The target is an SH3 domain-containing protein from Enterobacterales.

Target sequence: MRIFVVLTTFLLVSFNCFSQTQCEEKDNLAQQKGVRFDSYNNGFSVTGHGRLYFYSAPDVACKNKDTFIVPGDVVNAYLDFNGYYSVMYFRGDGSQVEGWVKSSRLKENGTGNGPKQ

Starting minibinder sequence: MSKDFLIEIAKNVSSPEELFEYLKENSGSIVVKEDDDIFKLTTPKGEISYIQFDPLEDGKFRLLVFDENNKLRYELKASPGMSEEELKKNLKVV

Folding the sequences together gives this model.
């Protein structure tokens, strides 16, 4: 009886782990501690001027420099934490973007994406 | 907002806080802070523009200038120590 042990070594080395790890931890905390919106009335419009960037966590250090929305765009908000809302944005092609945005750039628009509770 | 002034801004600021103070002292405009990173400028003639400070990696940043209708007019990518000639090459007119 020959037992062949195939040792498959996957080298999973990430050189960007410190900043990514901190933002993942901050996102987990915010997901746990955040104040939930009523899904019946969680629609918001982007206000003001300039780009509204997405963050991977509700912290200035966690900005995604390539992902943003603009005034007139609409989102659904889910959590409120540390001056950020966690939101979902639907692109014109039907794809989704999730993340945190600064709540100072959002205004209630009287819509929602869930049933009245 | 002029191209020459935007170049001078990029030579003198590296943060949104520095941008706000620089604009108040040097723009000749009424400056209103609309958000941590967005400042409204109103000239004596009543012309309105908005400038946004967009930090990038390694101390690099972008200055984004919008008109009163929120249309992007200028984008300037900058880093510490960049020459005026390099900044002029990095200035995108939209």
């Amino acid at each position: 009886m020959r037992i062949f042990v195939v040792l498959t070594t996957f080298l999973l080395v990430s050189f960007n782990c410190f900043s990514q790890t901190q933002c993942e931890e901050k996102d987990n905390l915010a997901q746990q501690k955040g104040v939930r919106f009523d899904s019946y009335n969680n629609g918001f419009s982007v206000t003001g001027h300039g780009r509204l960037y997405f963050y991977s966590a509700p912290d200035v250090a966690c900005k995604n420099k390539d992902t943003f929305i603009v005034p007139g765009d609409v989102v659904n908000a889910y959590l409120d934490f540390n001056g950020y809302y966690s939101v979902m944005y639907f692109r014109g092609d039907g794809s989704q973007v999730e993340g945190w945005v600064k709540s100072s750039r959002l205004k209630e628009n009287g819509t929602g994406n869930g049933p009245k509770q | 907002m002029s191209k020459d002034f935007l170049i001078e801004i990029a030579k003198n600021v590296s943060s949104p806080e520095e941008l706000f103070e620089y604009l108040k002292e040097n723009s000749g405009s009424i400056v209103v802070k609309e958000d941590d990173d967005i400042f409204k400028l109103t000239t004596p003639k009543g012309e309105i523009s908005y400038i946004q400070f967009d930090p990038l990696e390694d101390g690099k940043f972008r200055l984004l200038v919008f008109d009163e209708n929120n249309k992007l007019r200028y984008e300037l990518k900058a880093s510490p120590g960049m020459s005026e000639e390099e900044l002029k090459k990095n200035l995108k007119v939209v």

Every structure here comes from a model, and every effect on binding is predicted from those modelled interfaces, not measured.

## Trial 1: Positions 50 and 64

What happens when the binder changes Y to F at position 50 and L to G at position 64? The predicted effect is negative. Phenylalanine still rests against the target's H49 but lacks the hydroxyl that hydrogen bonded to it, and glycine gives up leucine's contact with the target's R51.

The binder also shifts, trading several polar contacts for new ones to the target's K102 and K63. Either mutation could be responsible, and neither is kept.

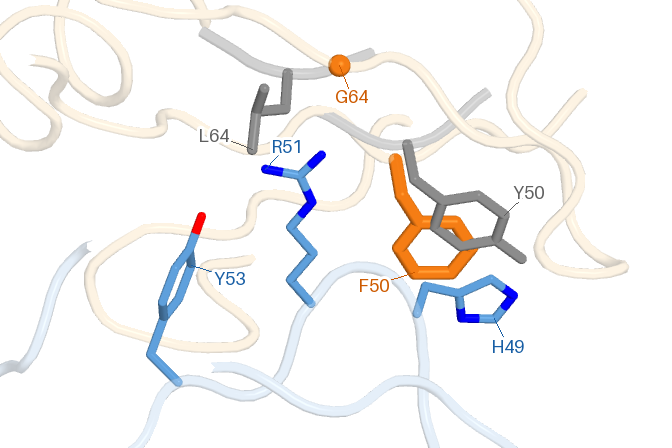
Y to F at 50 and L to G at 64 near the target's H49, R51 and Y53, with old side chains gray, new ones orange and target residues blue. These views use one predicted model apiece and draw its polar contacts as dashes; the text counts only contacts that most of the models share.

## Trial 2: Position 57

Does E to P at position 57 make a difference? The predicted effect is neutral. The binder's glutamate only grazes the target's K65, and proline has no lasting contact, so little is lost. The working design keeps E57.

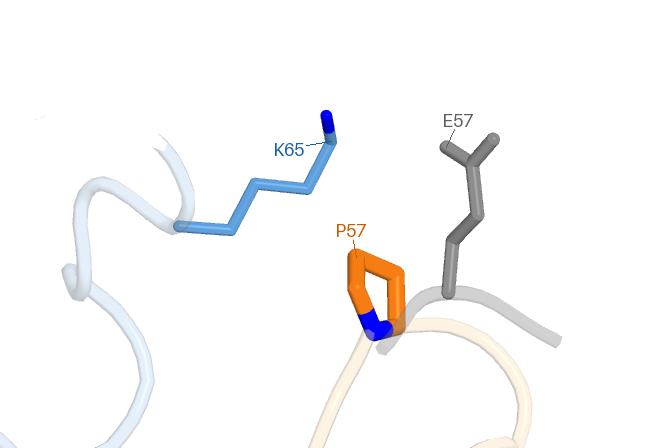
E to P at 57, beside the target's K65.

## Trial 3: Positions 54 and 70

How does the binder fare with D to E at position 54 and N to F at position 70? The predicted effect is strongly negative. The original D54 lies against the target's Y53, hydrogen bonds to it and forms a salt bridge with K63. The binder's N70 touches the target's H49 and P71 and hydrogen bonds to the backbone of G50.

The model cannot place the variant reliably. Glutamate's extra length may misalign the charge, or phenylalanine may suffer for lacking a polar group. Both are dropped.

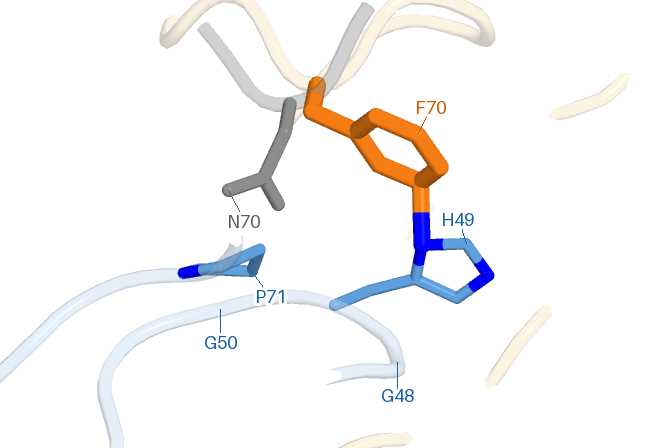
N to F at 70, with the target's G48, H49, G50 and P71.

## Trial 4: Positions 50 and 52

What about Y to D at position 50 with Q to L at position 52? Here the predicted effect is strongly negative, and no dependable binding arrangement emerges. Both residues sit on the binder's third strand, where Y50 engages the target's H49, and Q52 lies across G50 and R51 and hydrogen bonds to the R51 backbone.

Aspartate lacks tyrosine's broad ring, and leucine's side chain cannot hydrogen bond. Either loss might matter, and the pair is discarded.

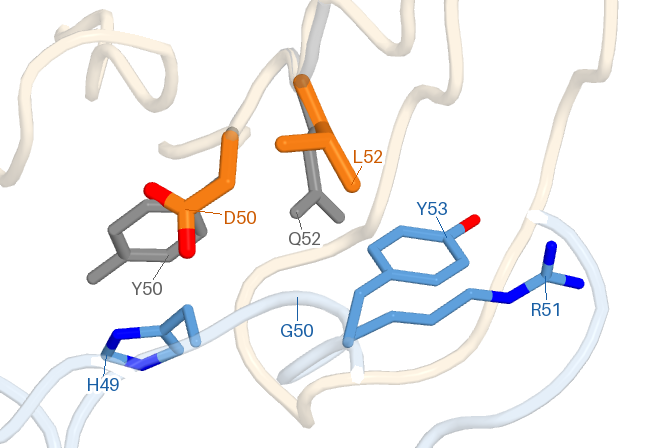
Y to D at 50 and Q to L at 52, laid onto the earlier design's pose, with the target's H49, G50, R51 and Y53.

## Trial 5: Position 62

How does R to L at position 62 play out? The predicted effect is negative. The binder's arginine sits near the like charge of the target's R51, but it also hydrogen bonds to the backbone of K65. Leucine loses that bond and only brushes R51.

The bond seems to be worth more than relief from the repulsion, even with a new salt bridge from the binder's D35 to the target's K102. R62 stays.

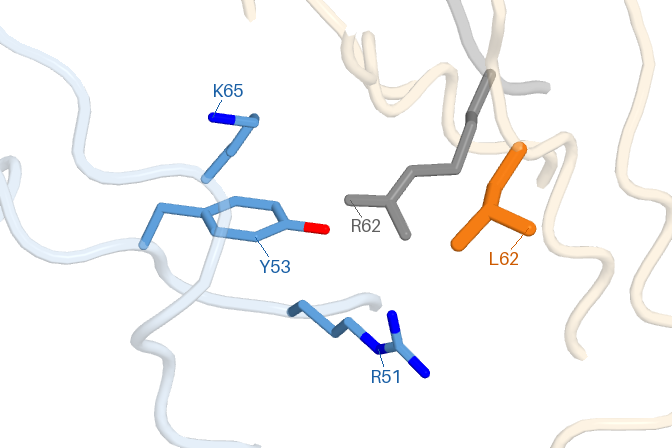
R to L at 62, with the target's R51, Y53 and K65.

## Trial 6: Position 38

What comes of I to V at position 38? The predicted effect is positive. Isoleucine, on the binder's second strand, makes only glancing contact with the target's H49, G50 and R105. Valine settles against H49, and the binder's E34 now presses against that histidine too.

Valine keeps the branched shape that suits a strand while being one carbon smaller, which may let H49 nestle closer. V38 joins the working design.

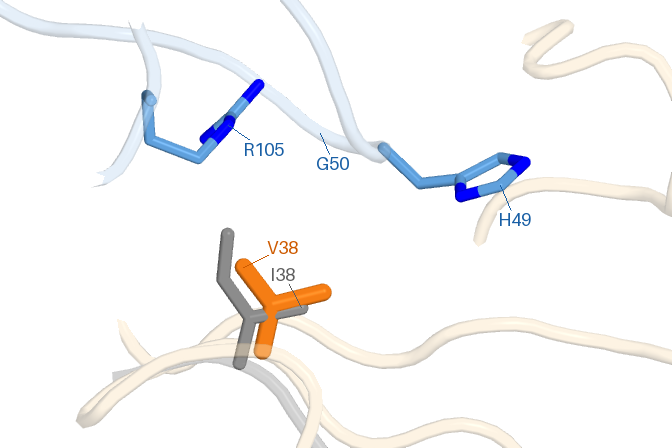
I to V at 38, with the target's H49, G50 and R105.

## Trial 7: Position 64

What does L to R at position 64 do? Its predicted effect is strongly negative, and the model is left unsure where the binder sits. Leucine rests against the target's R51, so arginine would bring another positive charge to a spot already close to the binder's R62. Repulsion or crowding is a plausible cause, and the mutation is dropped.

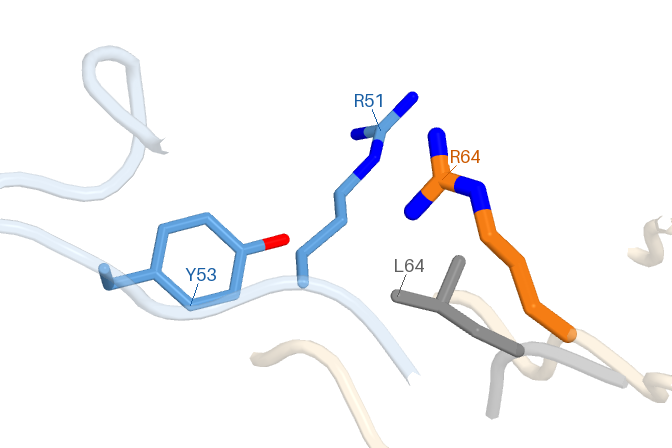
L to R at 64, beside the target's R51 and Y53.

## Trial 8: Positions 57 and 66

How do E to Q at position 57 and F to H at position 66 work together? The predicted effect is strongly negative, with no trustworthy placement of the binder. Its E57 only skims the target's K65, whereas its F66 covers the target's G50.

Glycine leaves the backbone exposed, which may suit a flat, nonpolar ring better than the smaller, more polar histidine. Position 57 tolerated proline, so suspicion falls on 66, though it is not tested alone. Neither mutation is kept.

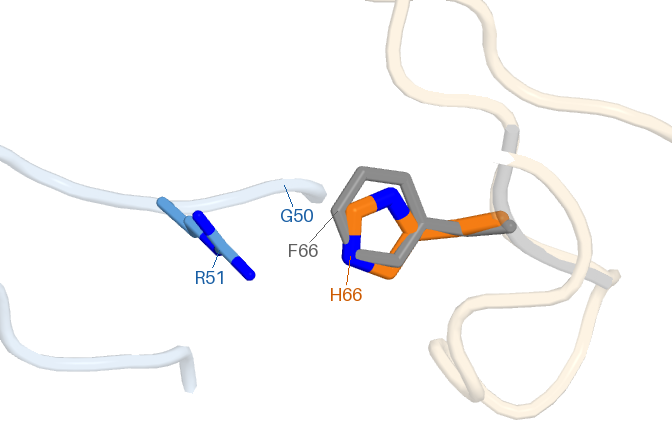
F to H at 66, with the target's G50 and R51.

## Trial 9: Positions 30 and 77

What follows from I to K at position 30 and K to E at position 77? The predicted effect is positive. Neither binder position, on the first and fifth strands, touches the target consistently before or after, and a salt bridge from the binder's D36 to the target's K102 disappears.

The contacts do not explain the gain, and neither mutation can be credited alone. Both enter the working design.

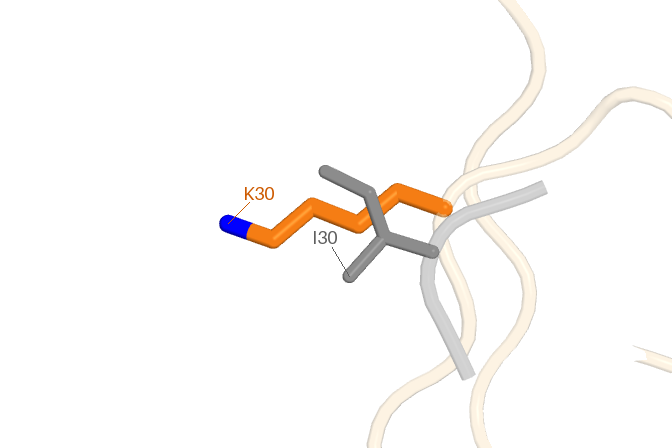
I to K at 30, with no target residue close enough to be drawn.

## Trial 10: Position 36

Does D to E at position 36 matter? The predicted effect is negligible. In the working design, this loop aspartate has no regular partner on the target. The longer glutamate just reaches the target's K102 without restoring the salt bridge, so D36 remains.

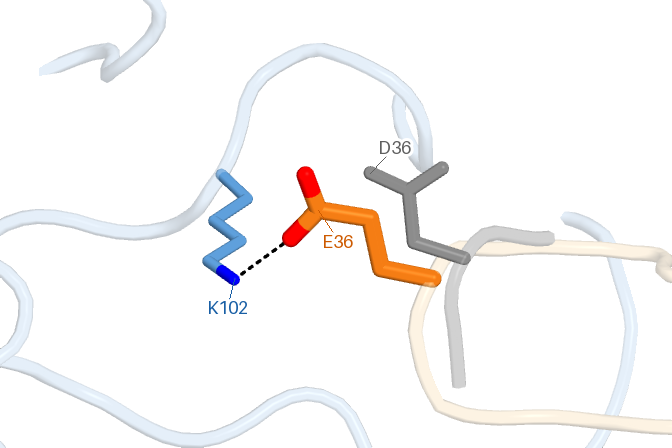
D to E at 36, near the target's K102.

## Trial 11: Positions 34 and 64

What is the result of E to Q at position 34 with L to G at position 64? The predicted effect is strongly negative. The binder's E34 hydrogen bonds to the target's H49 and lies against it, while glutamine hardly meets it. Glycine again loses contact with the target's R51.

New salt bridges, from the binder's D36 to the target's K102 and from its E75 to R51, do not compensate. Both trials with glycine at 64 go badly, but each includes another mutation, so its share is unclear. The working design is unchanged.

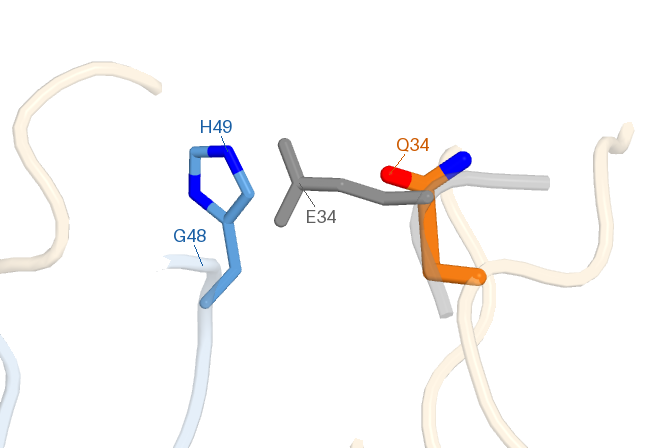
E to Q at 34, with the target's G48 and H49.

## Trial 12: Position 64

How does L to Q at position 64 turn out? The predicted effect is positive. Glutamine exchanges leucine's contact with the target's R51 for a hydrogen bond to Y53, while the binder's D54 loses its own bond to that tyrosine.

The binder's F66 now reaches R51, and its R62 is no longer close to that like charge. Its D35 also engages the target's S104 and R105. An uncharged polar side chain seems to suit this spot, offering a hydrogen bond without arginine's charge. Q64 is carried forward.

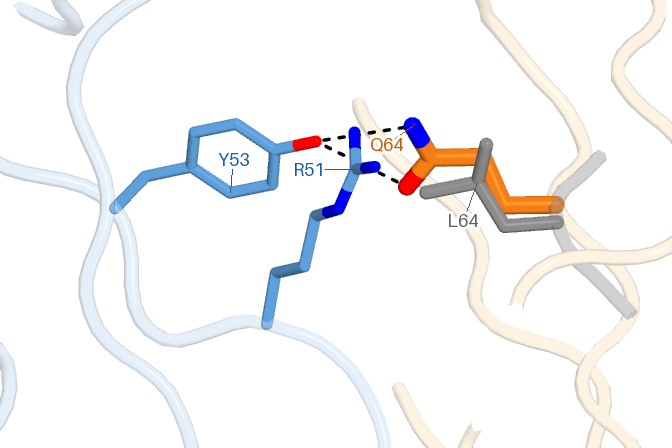
L to Q at 64, with the target's R51 and Y53.

## Trial 13: Position 62

What changes with R to K at position 62? The predicted effect is negative. In the working design, R62 hydrogen bonds to the target's Y53 and the backbone of K65, despite sitting near the positive charge of K65. Lysine holds no stable contact.

Charge alone is evidently not enough. Arginine's longer reach and branched, hydrogen-bonding tip are the likely difference, and it is retained.

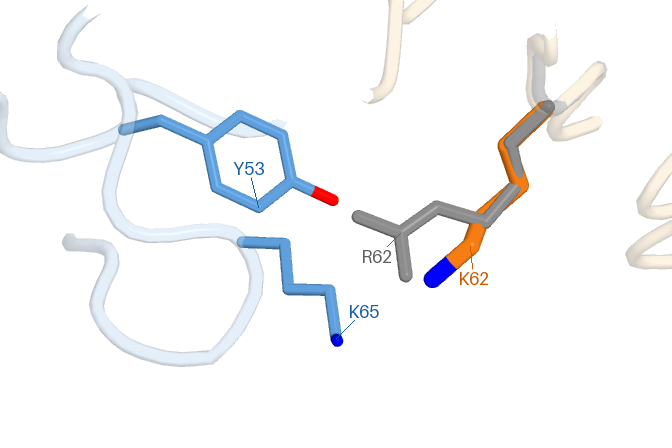
R to K at 62, with the target's Y53 and K65.

## Trial 14: Position 58

Does the binder respond to D to G at position 58? The predicted effect is neutral. Neither residue makes lasting contact with the target from this loop, and the lost charge and added flexibility seem to matter little. D58 stays.

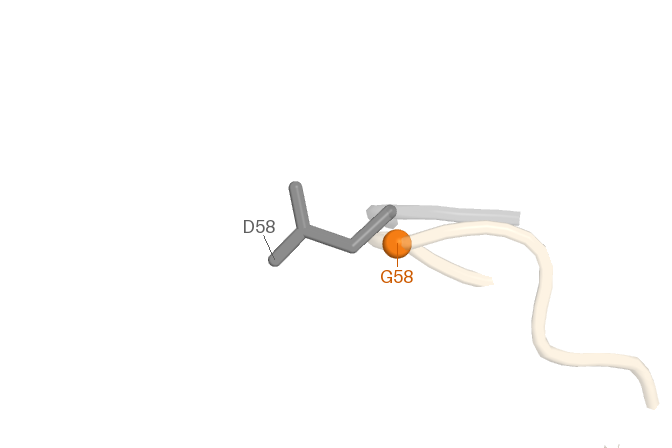
D to G at 58, with no target residue near enough to show.

## Trial 15: Position 60

And K to E at position 60? Reversing this charge has essentially no predicted effect. The position is on the binder's fourth strand, like R62 and Q64, but neither lysine nor glutamate engages the target. The working design keeps K60.

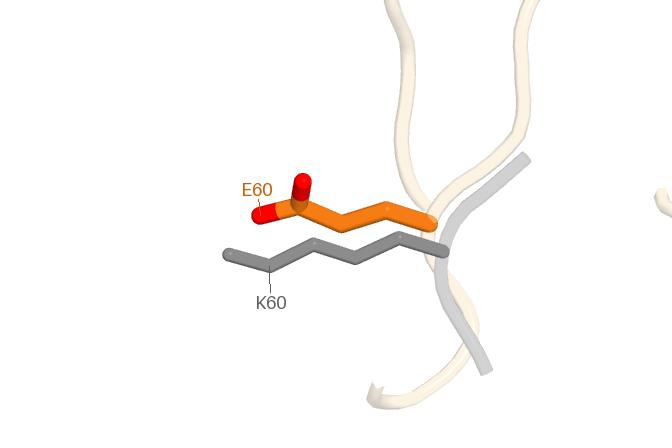
K to E at 60, with no target residue within drawing range.

## Trial 16: Position 62

Where does R to F at position 62 lead? The predicted effect is strongly negative. Phenylalanine cannot make arginine's hydrogen bonds to the target's Y53 and K65 backbone, and finds no consistent contact in their place.

The binder's Q52 also stops lying against the target's R51, suggesting that the disturbance spreads to the neighbouring strand. The mutation is dropped.

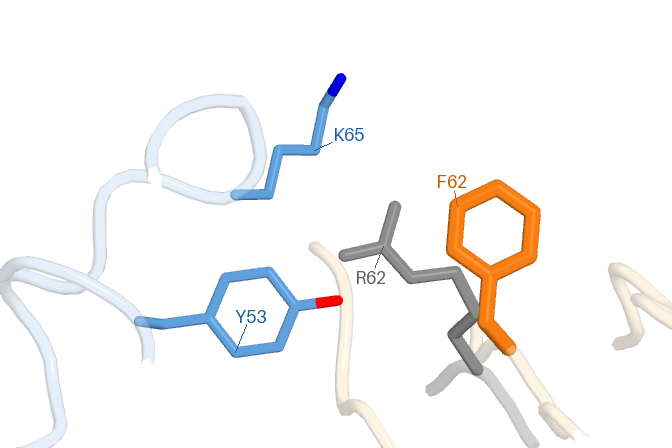
R to F at 62, beside the target's Y53 and K65.

## Trial 17: Position 35

What does D to Q at position 35 bring? The predicted effect is neutral. Like aspartate, glutamine hydrogen bonds to the target's S104 and rests against R105, so these contacts appear not to need a negative charge. The binder's E34 picks up contact with the target's G48 to no clear benefit, and D35 is kept.

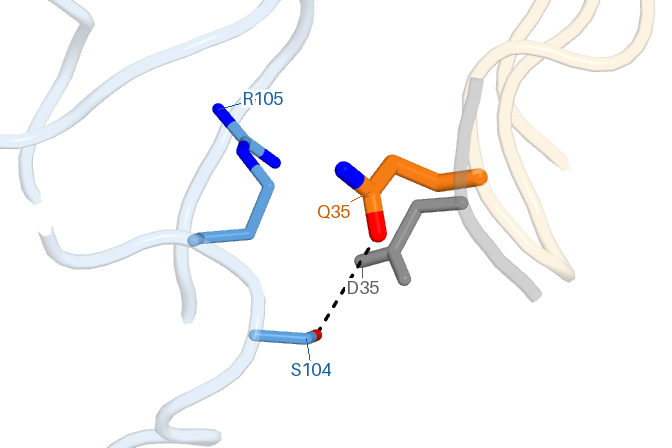
D to Q at 35, with the target's S104 and R105.

## Trial 18: Position 52

How is Q to Y at position 52 received? The predicted effect is strongly negative, and the model finds no convincing fit. The binder's glutamine lies along the target's G50 and R51 and hydrogen bonds to the R51 backbone.

A bulky, rigid ring probably cannot reproduce that close approach. Together with the earlier leucine variant, this suggests that the site prefers a slender polar side chain. Q52 remains.

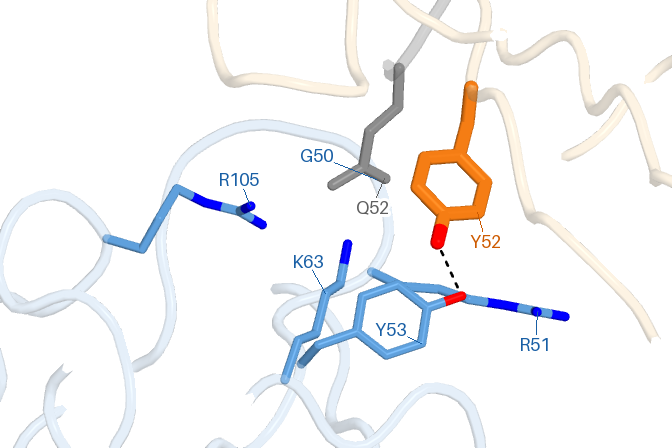
Q to Y at 52, with the target's G50, R51, Y53, K63 and R105.

## Trial 19: Positions 37 and 62

What happens with D to Y at position 37 and R to L at position 62? The predicted effect is strongly negative. Tyrosine reaches from a binder loop to lie against the target's K102 and hydrogen bond to it, where aspartate had no partner. Leucine gives up arginine's hydrogen bonds and only grazes the target's Y53.

The binder's Q52 loses its close packing with the target's G50 and R51, and its D35 swaps the bond to S104 for a salt bridge with R105. Leucine at 62 was unfavorable alone in an earlier design, making it the likelier culprit, but tyrosine's own effect is unknown. Neither is kept.

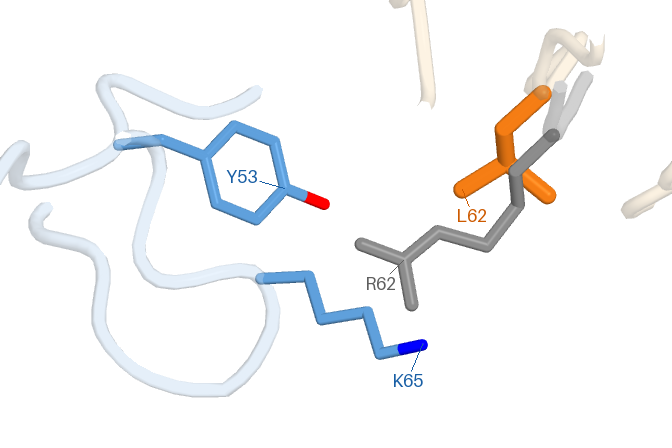
R to L at 62, with the target's Y53 and K65.

## The resulting design

The best design is the one from trial 12. It carries I to K at position 30, I to V at 38, L to Q at 64 and K to E at 77. Their combined predicted effect is strongly positive relative to the start, and the interface is modelled with confidence.

Final sequence: MSKDFLIEIAKNVSSPEELFEYLKENSGSKVVKEDDDVFKLTTPKGEISYIQFDPLEDGKFRLQVFDENNKLRYELEASPGMSEEELKKNLKVV

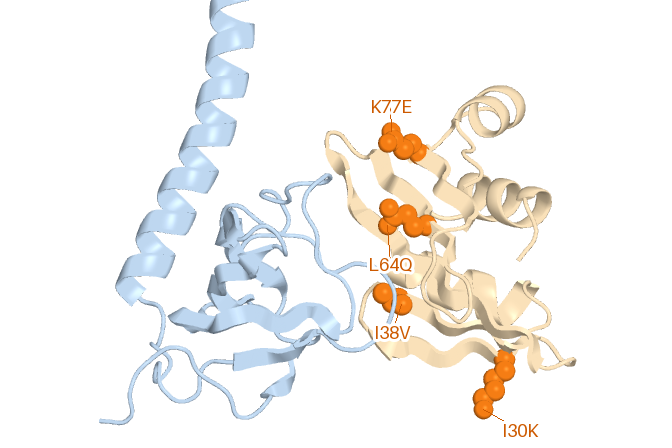
The whole final complex, with the target pale blue, the binder pale orange and the side chains that differ from the start as orange spheres.

## What this target wants

The predictions favor a binder whose strands meet the target's loop from H49 to Y53 and reach across to K63 and K65. Around the target's H49, they favor a compact valine at binder position 38, alongside the hydrogen-bonding E34 and Y50. Along the target's G50 and R51, the binder offers a flat ring at 66 and the amides of Q52 and N70, which bond to the backbone.

Near the target's Y53, the favored binder residues are an uncharged glutamine at 64 and arginine at 62, which also bonds to the K65 backbone. The binder's D54 pairs with the target's K63, and its L56 rests on K65. The evidence is firmest for binder positions 38, 52, 62 and 64, since 34, 50, 54, 66 and 70 changed only in pairs and 56 was never varied.

In the binder, the predictions argue against arginine at 64, a bulky ring at 52, and lysine, leucine or phenylalanine at 62. Positions 35, 36, 57, 58 and 60 tolerate the single substitutions tried. New contacts with the target's K102 never accompany a predicted gain, so the models favor preserving the central hydrogen bonds over reaching for that lysine.